Designing a minibinder against a Chryseobacterium metallopeptidase domain protein

The target is a polyvalent protein metallopeptidase domain-containing protein from the Chryseobacterium group; the sequence may be just one of its domains.

Target sequence: MTAEEQEQLSKTPIIKNYVVFNSNQIENIDELDLNIILDEPEELEFTEQDNCEKFIDGLTDRAKLKIEYTKTVHGSYSPTLDVIKMPLRKYFISEQKFYATLFHEIIHWTGHEGRLDRNLKEGFVNREKYSFEELIAEMGSMLLALQFGISDELLNSIRYLKGWSEVNKENRIEHLKSAFIQSKKAKKYLEQF

Starting binder: MDDIYDEVMEFLFELILIFFSESDPEETRAKLEKLRERIRNSSPDSSLINKIISIFFKLLANV

Structure prediction before any mutation:
Amino acid sequence: MTAEEQEQLSKTPIIKNYVVFNSNQIENIDELDLNIILDEPEELEFTEQDNCEKFIDGLTDRAKLKIEYTKTVHGSYSPTLDVIKMPLRKYFISEQKFYATLFHEIIHWTGHEGRLDRNLKEGFVNREKYSFEELIAEMGSMLLALQFGISDELLNSIRYLKGWSEVNKENRIEHLKSAFIQSKKAKKYLEQF
Amino acid sequence: MDDIYDEVMEFLFELILIFFSESDPEETRAKLEKLRERIRNSSPDSSLINKIISIFFKLLANV
């Protein structure tokens, strides 16, 4: 077995080498972090669930998005299989947490080599590249969430951005700017379906 | 599509850059206040923009 083949085997993409910020989205523990934002009434949420479902249906029907619902505790996207894996809907404590988690994985999905080609597999061997892709996915999920009036997770998303931005502190601002450009590109790509 | 959504996205990103560019909470607060004044002068009635601003000030208060 060549060194290249051993490196490829060490890149098992979904289960062994990922660190996800979404573990608390499955449990009823972190409402303290969310309650800081919710002092004011939500003005835009009354019809957004139907629009979220129509958006997701459009992707599965017209863009070949594949979502598998399993007994996992974290959302994930596999570039090798080109599949999103999601916890069962009933495991989420709110619909907004479900959509925020799914939107994050959908942004990763746009980066597949057949789509926007952000070289996702390089992130499995380069932590700075991994963190950059996570910045893109988190920013893109925030943009989608705002578009659909989903704001309950905005504080949590900002905290995830802070955590990932610290992986490369010296280039934090440059990485944030580049990630924002890529997140807008991902969102624009999704609008064609 | 030229709607308020594009303006909100750019504004949100500007807030992110301010909040994450400095580790000093007092300098971050000063930059947030300057941005708030700019928005008050140009778009005083946007409820979504004001909600986003309040989120960042609440984040700063918890730091």

The site lies on target helices between Met139 and Lys187 and mixes nonpolar with polar and charged side chains. The 63-residue binder meets it with helices 1 and 3. All structures and binding outcomes here are computed, not measured.

Each mutant is made from, and compared with, the incumbent, the best design so far. Swaps always name binder residues, and the partners they contact belong to the target.

1. What does Leu12Trp do in helix 1, where the leucine rests against Met142? Prediction: the ranking is about level, and the starting design stays. Tryptophan also reaches Leu146, but the binder shifts, gaining contacts near the target's N-terminus while its Ile55 leaves Leu154. Gains and losses may cancel.

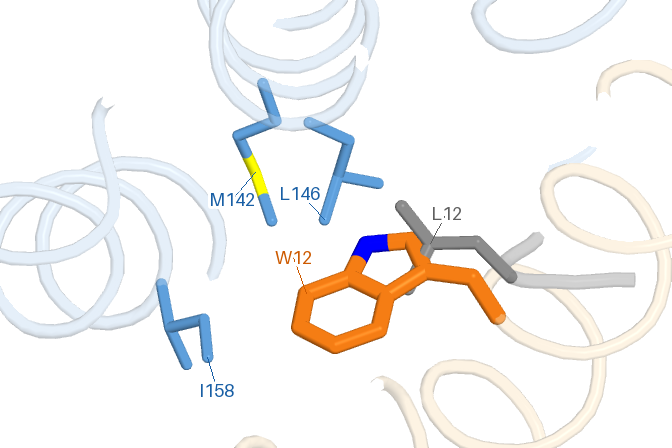
Leu12Trp near target Met142 and Leu146, with the old side chain gray, the new one orange and target residues blue. Only one of the repeated predictions is pictured each time, with dashes for its possible hydrogen bonds; a bond that most other predictions lack is treated as absent in the text.

2. How does Tyr5Leu + Glu10Leu + Ile55Val + Leu59Glu fare? In helix 1, Tyr5 contacts Leu146, Gln147 and Lys187, while Glu10 lies on Phe180 and forms a salt bridge with Lys184. In helix 3, Ile55 meets Leu154, and Leu59 meets Leu155 and Ile158. Prediction: binding is far weaker, with no reliable placement of the binder. A lost salt bridge and a charge among nonpolar residues are both suspects.

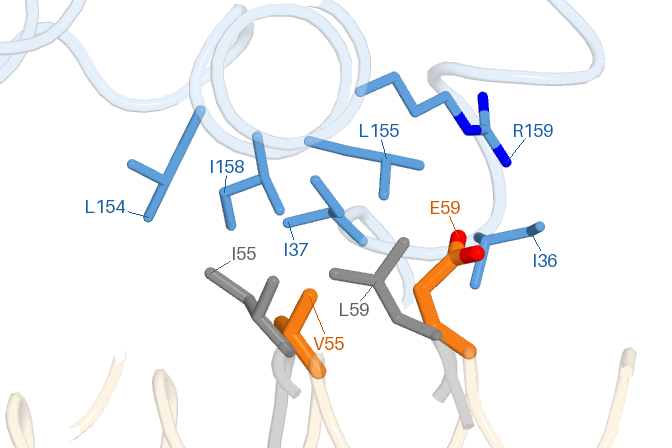
Leu59Glu and Ile55Val on the incumbent's pose, near target Leu154, Leu155 and Ile158.

3. What about Glu10Leu alone, at the contact with Phe180 and Lys184? Prediction: the mutant ranks far lower and has no dependable pose. This swap suffices for a large loss, perhaps because it leaves Lys184 without an acidic partner in this design.

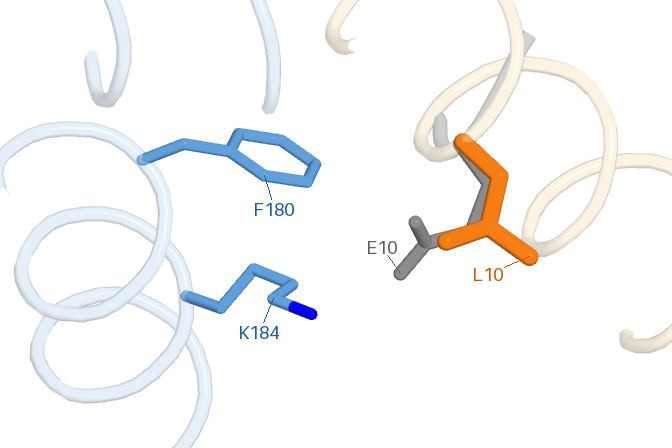
Glu10Leu on the incumbent's pose, with target Phe180 and Lys184.

4. What follows from Tyr5Phe + Glu10Ser + Leu17Arg + Leu48Ile? Tyr5 and Glu10 sit as before, Leu17 in helix 1 contacts Ile173, Leu176 and Lys177, and Leu48 in helix 3 has no lasting partner. Prediction: the effect is strongly negative, and the pose is uncertain. Serine cannot keep the salt bridge, and arginine may suit its nonpolar and positive neighbors poorly, but neither is tested alone.

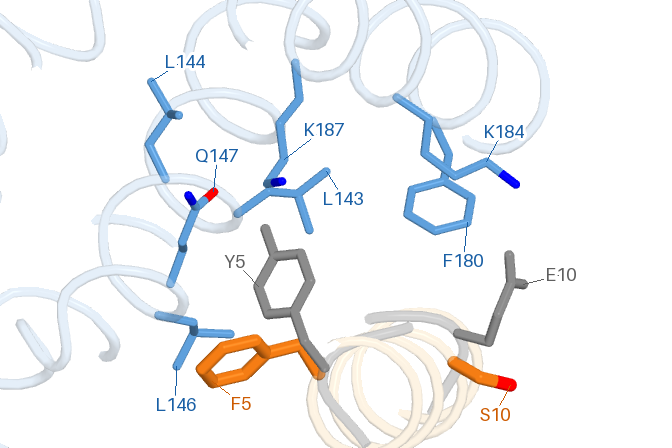
Tyr5Phe and Glu10Ser on the incumbent's pose, near target Leu146, Gln147, Phe180 and Lys184.

5. What happens with Phe13Met, where the helix 1 ring nestles among Met139, Leu176, Lys177 and Phe180? Prediction: binding is essentially unchanged, and the swap is not kept. Methionine retains these partners except Lys177, suggesting that a long nonpolar chain can stand in for the ring.

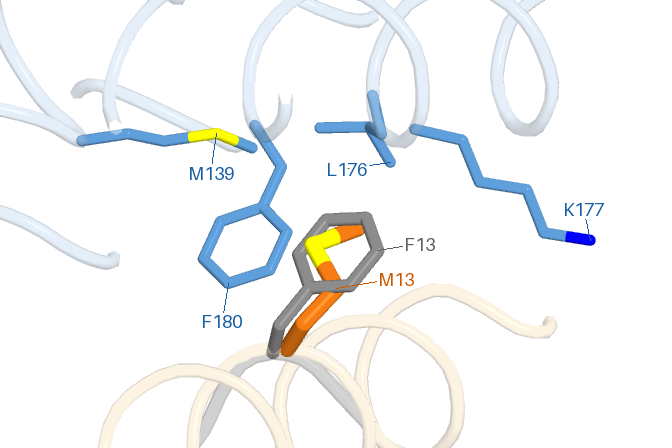
Phe13Met with target Met139, Leu176, Lys177 and Phe180.

6. And Phe13Ala, among the same neighbors? Prediction: this mutant ranks lower, without a trustworthy pose. Alanine probably leaves empty a space that phenylalanine and methionine both fill.

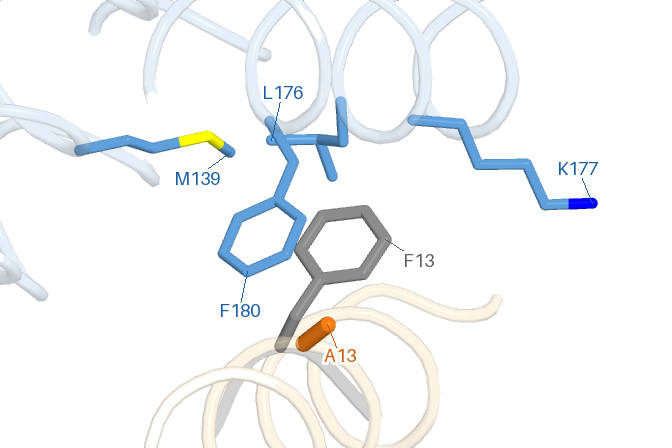
Phe13Ala with target Met139, Leu176, Lys177 and Phe180.

7. What is the effect of Phe20Glu? This helix 1 ring contacts Ile158, Leu161, Lys162 and Leu176, and its backbone hydrogen-bonds to Arg172. Prediction: binding is much weaker, and no convincing pose emerges. Despite the positive residues nearby, putting a carboxylate in this largely nonpolar pocket is probably costly.

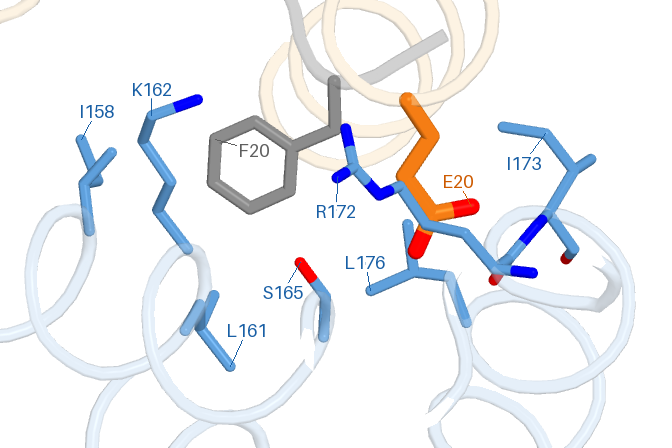
Phe20Glu on the incumbent's pose, among target Ile158, Leu161, Lys162, Arg172 and Leu176.

8. How does Met9Glu fare in helix 1, where methionine lies against Leu143 and Lys187? Prediction: the effect is positive, and this mutant becomes the incumbent. Glutamate keeps both contacts and adds a salt bridge to Lys187, while binder Lys51 gains one to Asp152. Its carbon stem likely preserves the packing as its tip complements the lysine.

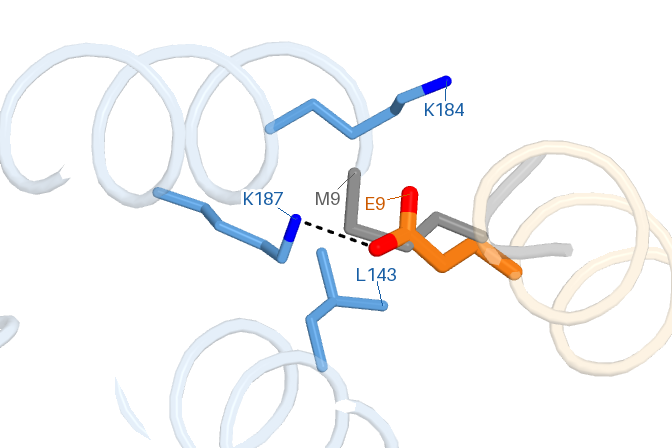
Met9Glu with target Leu143, Lys184 and Lys187.

9. What does Asn62Glu do at the end of helix 3, where asparagine only grazes Arg159? Prediction: binding is stronger, so Glu62 joins Glu9 in the incumbent. The longer, negative side chain forms a salt bridge with Arg159, the likely source of the gain.

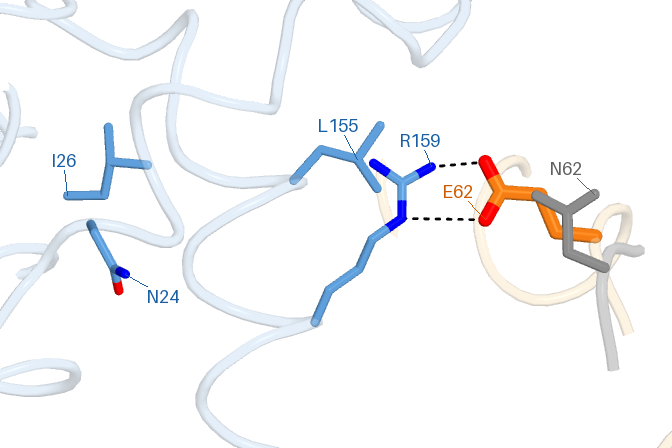
Asn62Glu near target Leu155 and Arg159.

10. What comes of Phe19Ile, at a helix 1 position that just brushes Lys162? Prediction: the mutant ranks lower. Isoleucine makes no persistent contact, but so small a change at the interface does not explain the loss.

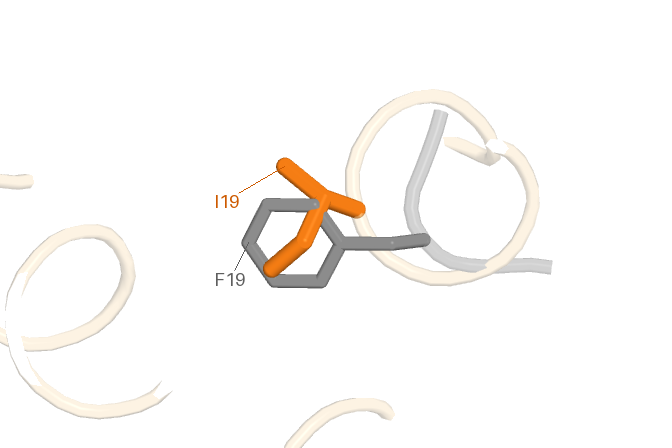
Phe19Ile, with no target residue close enough to draw.

11. What about Tyr5Ile + Glu9Met + Ile55Lys + Lys58Tyr? In the incumbent, Tyr5 contacts Gln147, Glu9 lies on Leu143 and pairs with Lys184 and Lys187, Ile55 meets Leu154 and Leu155, and Lys58 in helix 3 has no regular partner. Prediction: binding is far weaker. The pose shifts, and binder Leu12 leaves Met142. Ile5 hardly reaches Gln147, and Met9 adds Leu146 but forms no salt bridges. Lys55 turns to target Glu43, and Tyr58 meets target Leu38 and Pro41. Undoing Met9Glu and losing the packing at position 55 may both contribute.

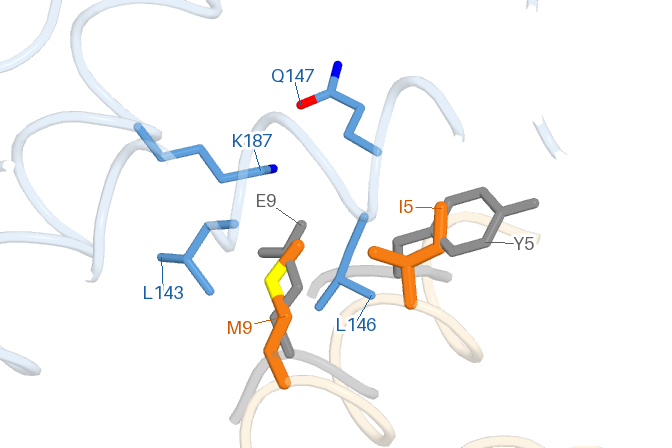
Glu9Met and Tyr5Ile near target Leu143, Leu146, Gln147 and Lys187.

12. How does Asp2Ser + Phe20Met + Glu62Ser + Val63Ile compare? Phe20 occupies its pocket, now also touching Ser165, and Glu62 pairs with Arg159; Asp2 and Val63, near the chain ends, have no stable partners. Prediction: the effect is negative. Met20 keeps Leu161, Lys162, Leu176 and the backbone bond to Arg172, but loses Ile158 and Ser165. Ser62 gives up the salt bridge, and the other new residues stay clear of the target. Either loss could account for the result.

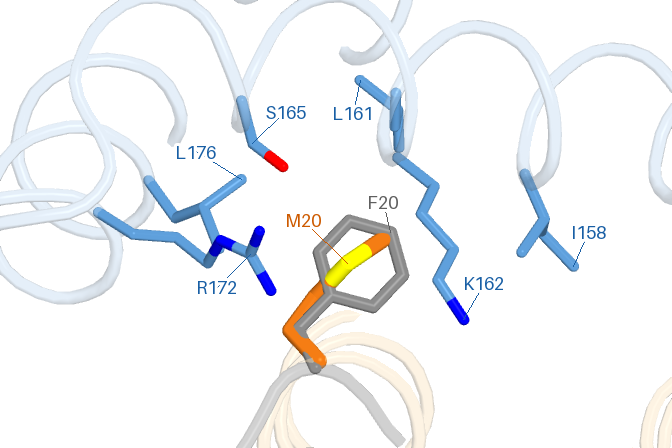
Phe20Met among target Ile158, Leu161, Lys162, Ser165, Arg172 and Leu176.

13. What results from Met1Ser + Tyr5Leu + Leu17Val + Lys51Met? Met1 is free of the target, Tyr5 contacts Gln147, Leu17 meets Ile173, Leu176 and Lys177, and Lys51 in helix 3 hydrogen-bonds to Ser151. Prediction: the mutant ranks higher, and all its swaps pass into the incumbent. Ser1 stays free, Leu5 adds Leu146, Val17 keeps only Ile173, and Met51 lies against Ser151 and Leu154. New nonpolar packing at positions 5 and 51 is a plausible cause, though no single swap can be credited.

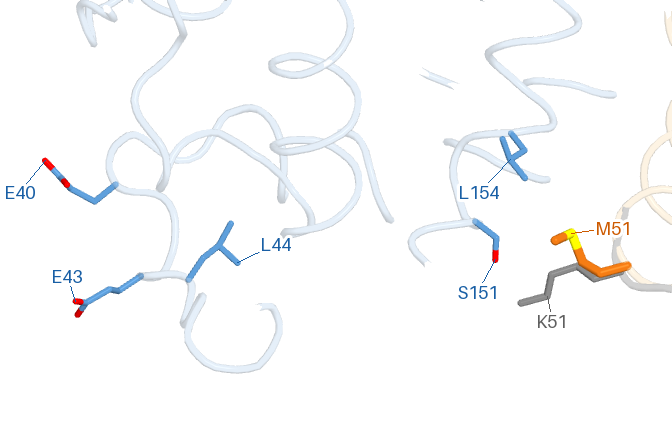
Lys51Met near target Ser151 and Leu154.

14. What does Val8Ile do in helix 1, where valine skims Leu146? Prediction: the effect is neutral, and Val8 stays. Isoleucine makes the same glancing contact, so its extra carbon seems to add little.

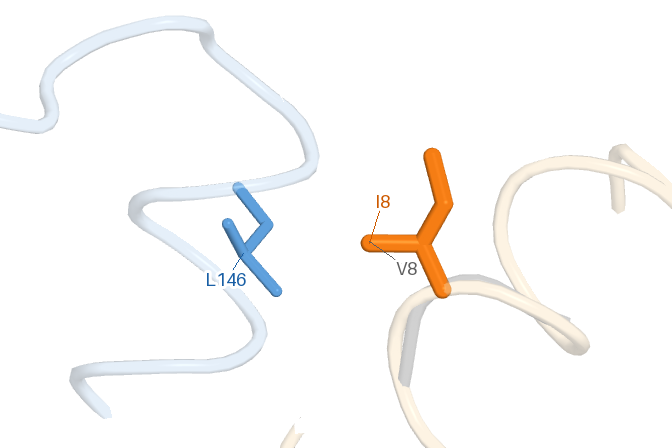
Val8Ile beside target Leu146.

15. What happens with Glu10Asp + Ser21Glu + Lys34Glu + Ser42Glu? Glu10 holds Phe180 and Lys184, and Ser21 in helix 1 lightly touches Ile173; Lys34 in helix 2 and Ser42 in a loop have no consistent partners. Prediction: the mutant ranks far lower. The binder takes a different pose, in which none of the new residues holds a contact. Aspartate's shorter reach or the added negative charge could be responsible.

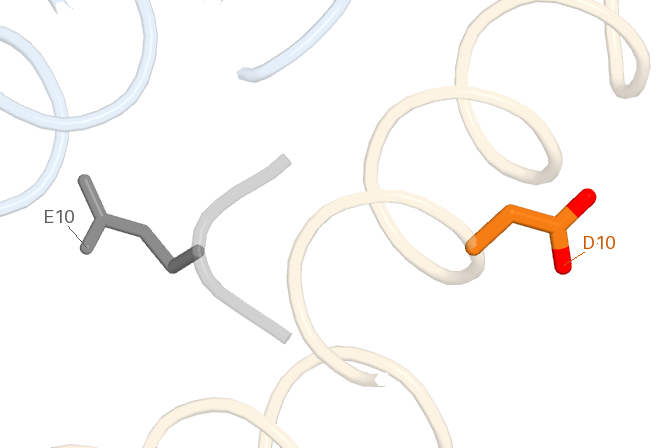
Glu10Asp, with the old binder laid onto the new pose and no target residue close enough to draw.

16. What is the effect of Leu59Val, where leucine lies on Leu155 and Ile158? Prediction: binding is weaker. Valine keeps Ile158 and trades Leu155 for Lys162. Binder Val17 loses Ile173, and binder Phe20 loses its packing on Ile158 and Arg172. The shorter, branched side chain appears to unsettle the fit of helix 1 as well.

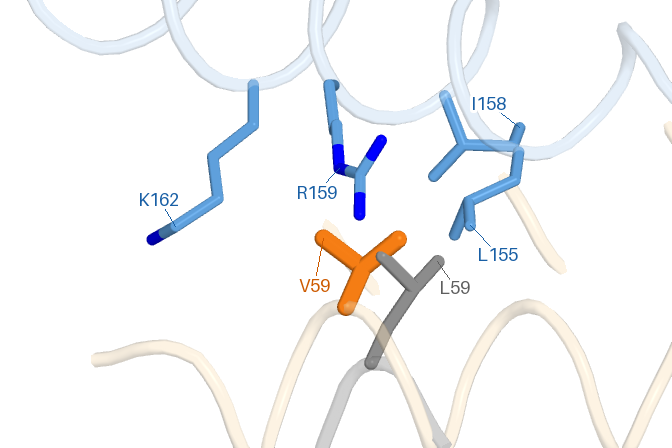
Leu59Val with target Leu155, Ile158, Arg159 and Lys162.

17. What about Glu10Val, again at the contact with Phe180 and Lys184? Prediction: the mutant ranks about the same, and Glu10 is retained. Valine scarcely meets Phe180, but binder Asp6 now forms a salt bridge with Lys184. This substitute, along with Glu9, may explain the contrast with Glu10Leu, which was made in the starting design.

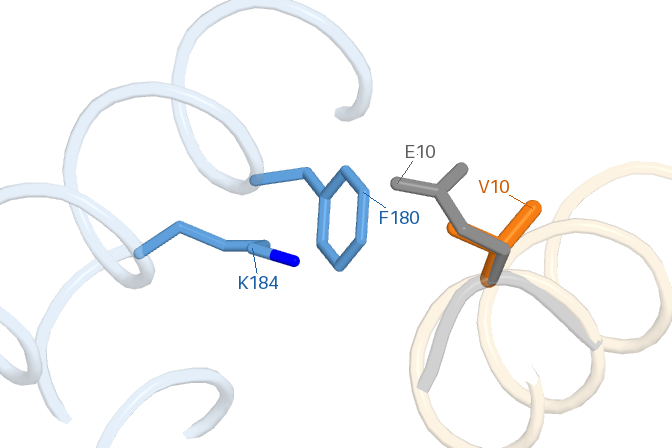
Glu10Val with target Phe180 and Lys184.

18. How does Ile55Met fare against isoleucine's partners, Leu154 and Leu155? Prediction: binding hardly changes, and the incumbent stands. Methionine keeps both contacts, suggesting that this spot accepts different nonpolar shapes.

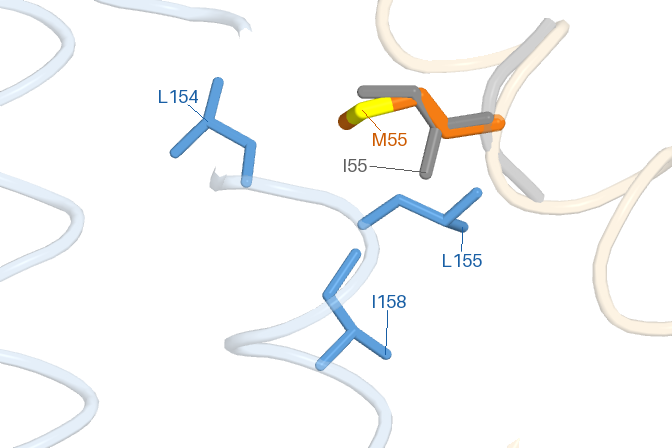
Ile55Met with target Leu154, Leu155 and Ile158.

The best design overall is mutant 13, which carries Met1Ser + Tyr5Leu + Met9Glu + Leu17Val + Lys51Met + Asn62Glu. It ranks far higher than the start, and its interface is predicted with confidence.

Final binder: SDDILDEVEEFLFELIVIFFSESDPEETRAKLEKLRERIRNSSPDSSLINMIISIFFKLLAEV

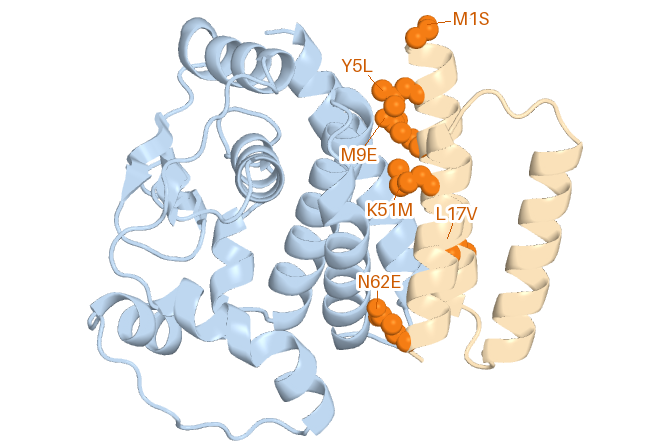
The final complex, with the target pale blue, the binder pale orange and side chains that differ from the start as orange spheres.

For this target, the predictions favor a nonpolar center with acidic residues at its edges. On binder helix 1, position 13 needs a large nonpolar side chain, phenylalanine or methionine, against Met139, Leu176 and Phe180. Phenylalanine is the best supported choice at position 20, beside Ile158 and Leu161, while Leu12 and Ile16 cover Met142 and Leu161. On helix 3, isoleucine or methionine at 55, Phe56 and Leu59 cover Leu154, Leu155 and Ile158. Leu5, Val17 and Met51 are favored only as part of a group.

At the edges, the predictions favor binder Glu9 facing Lys187, Glu62 facing Arg159, and an acidic partner for Lys184, supplied by Glu9 and Glu10 in the final design. They argue against charge at position 20, shrinking the side chain at 13 or 59, isoleucine at 19, and removing Glu10 when no other acid can take over. Extra bulk at 8 or 12 brings no predicted gain.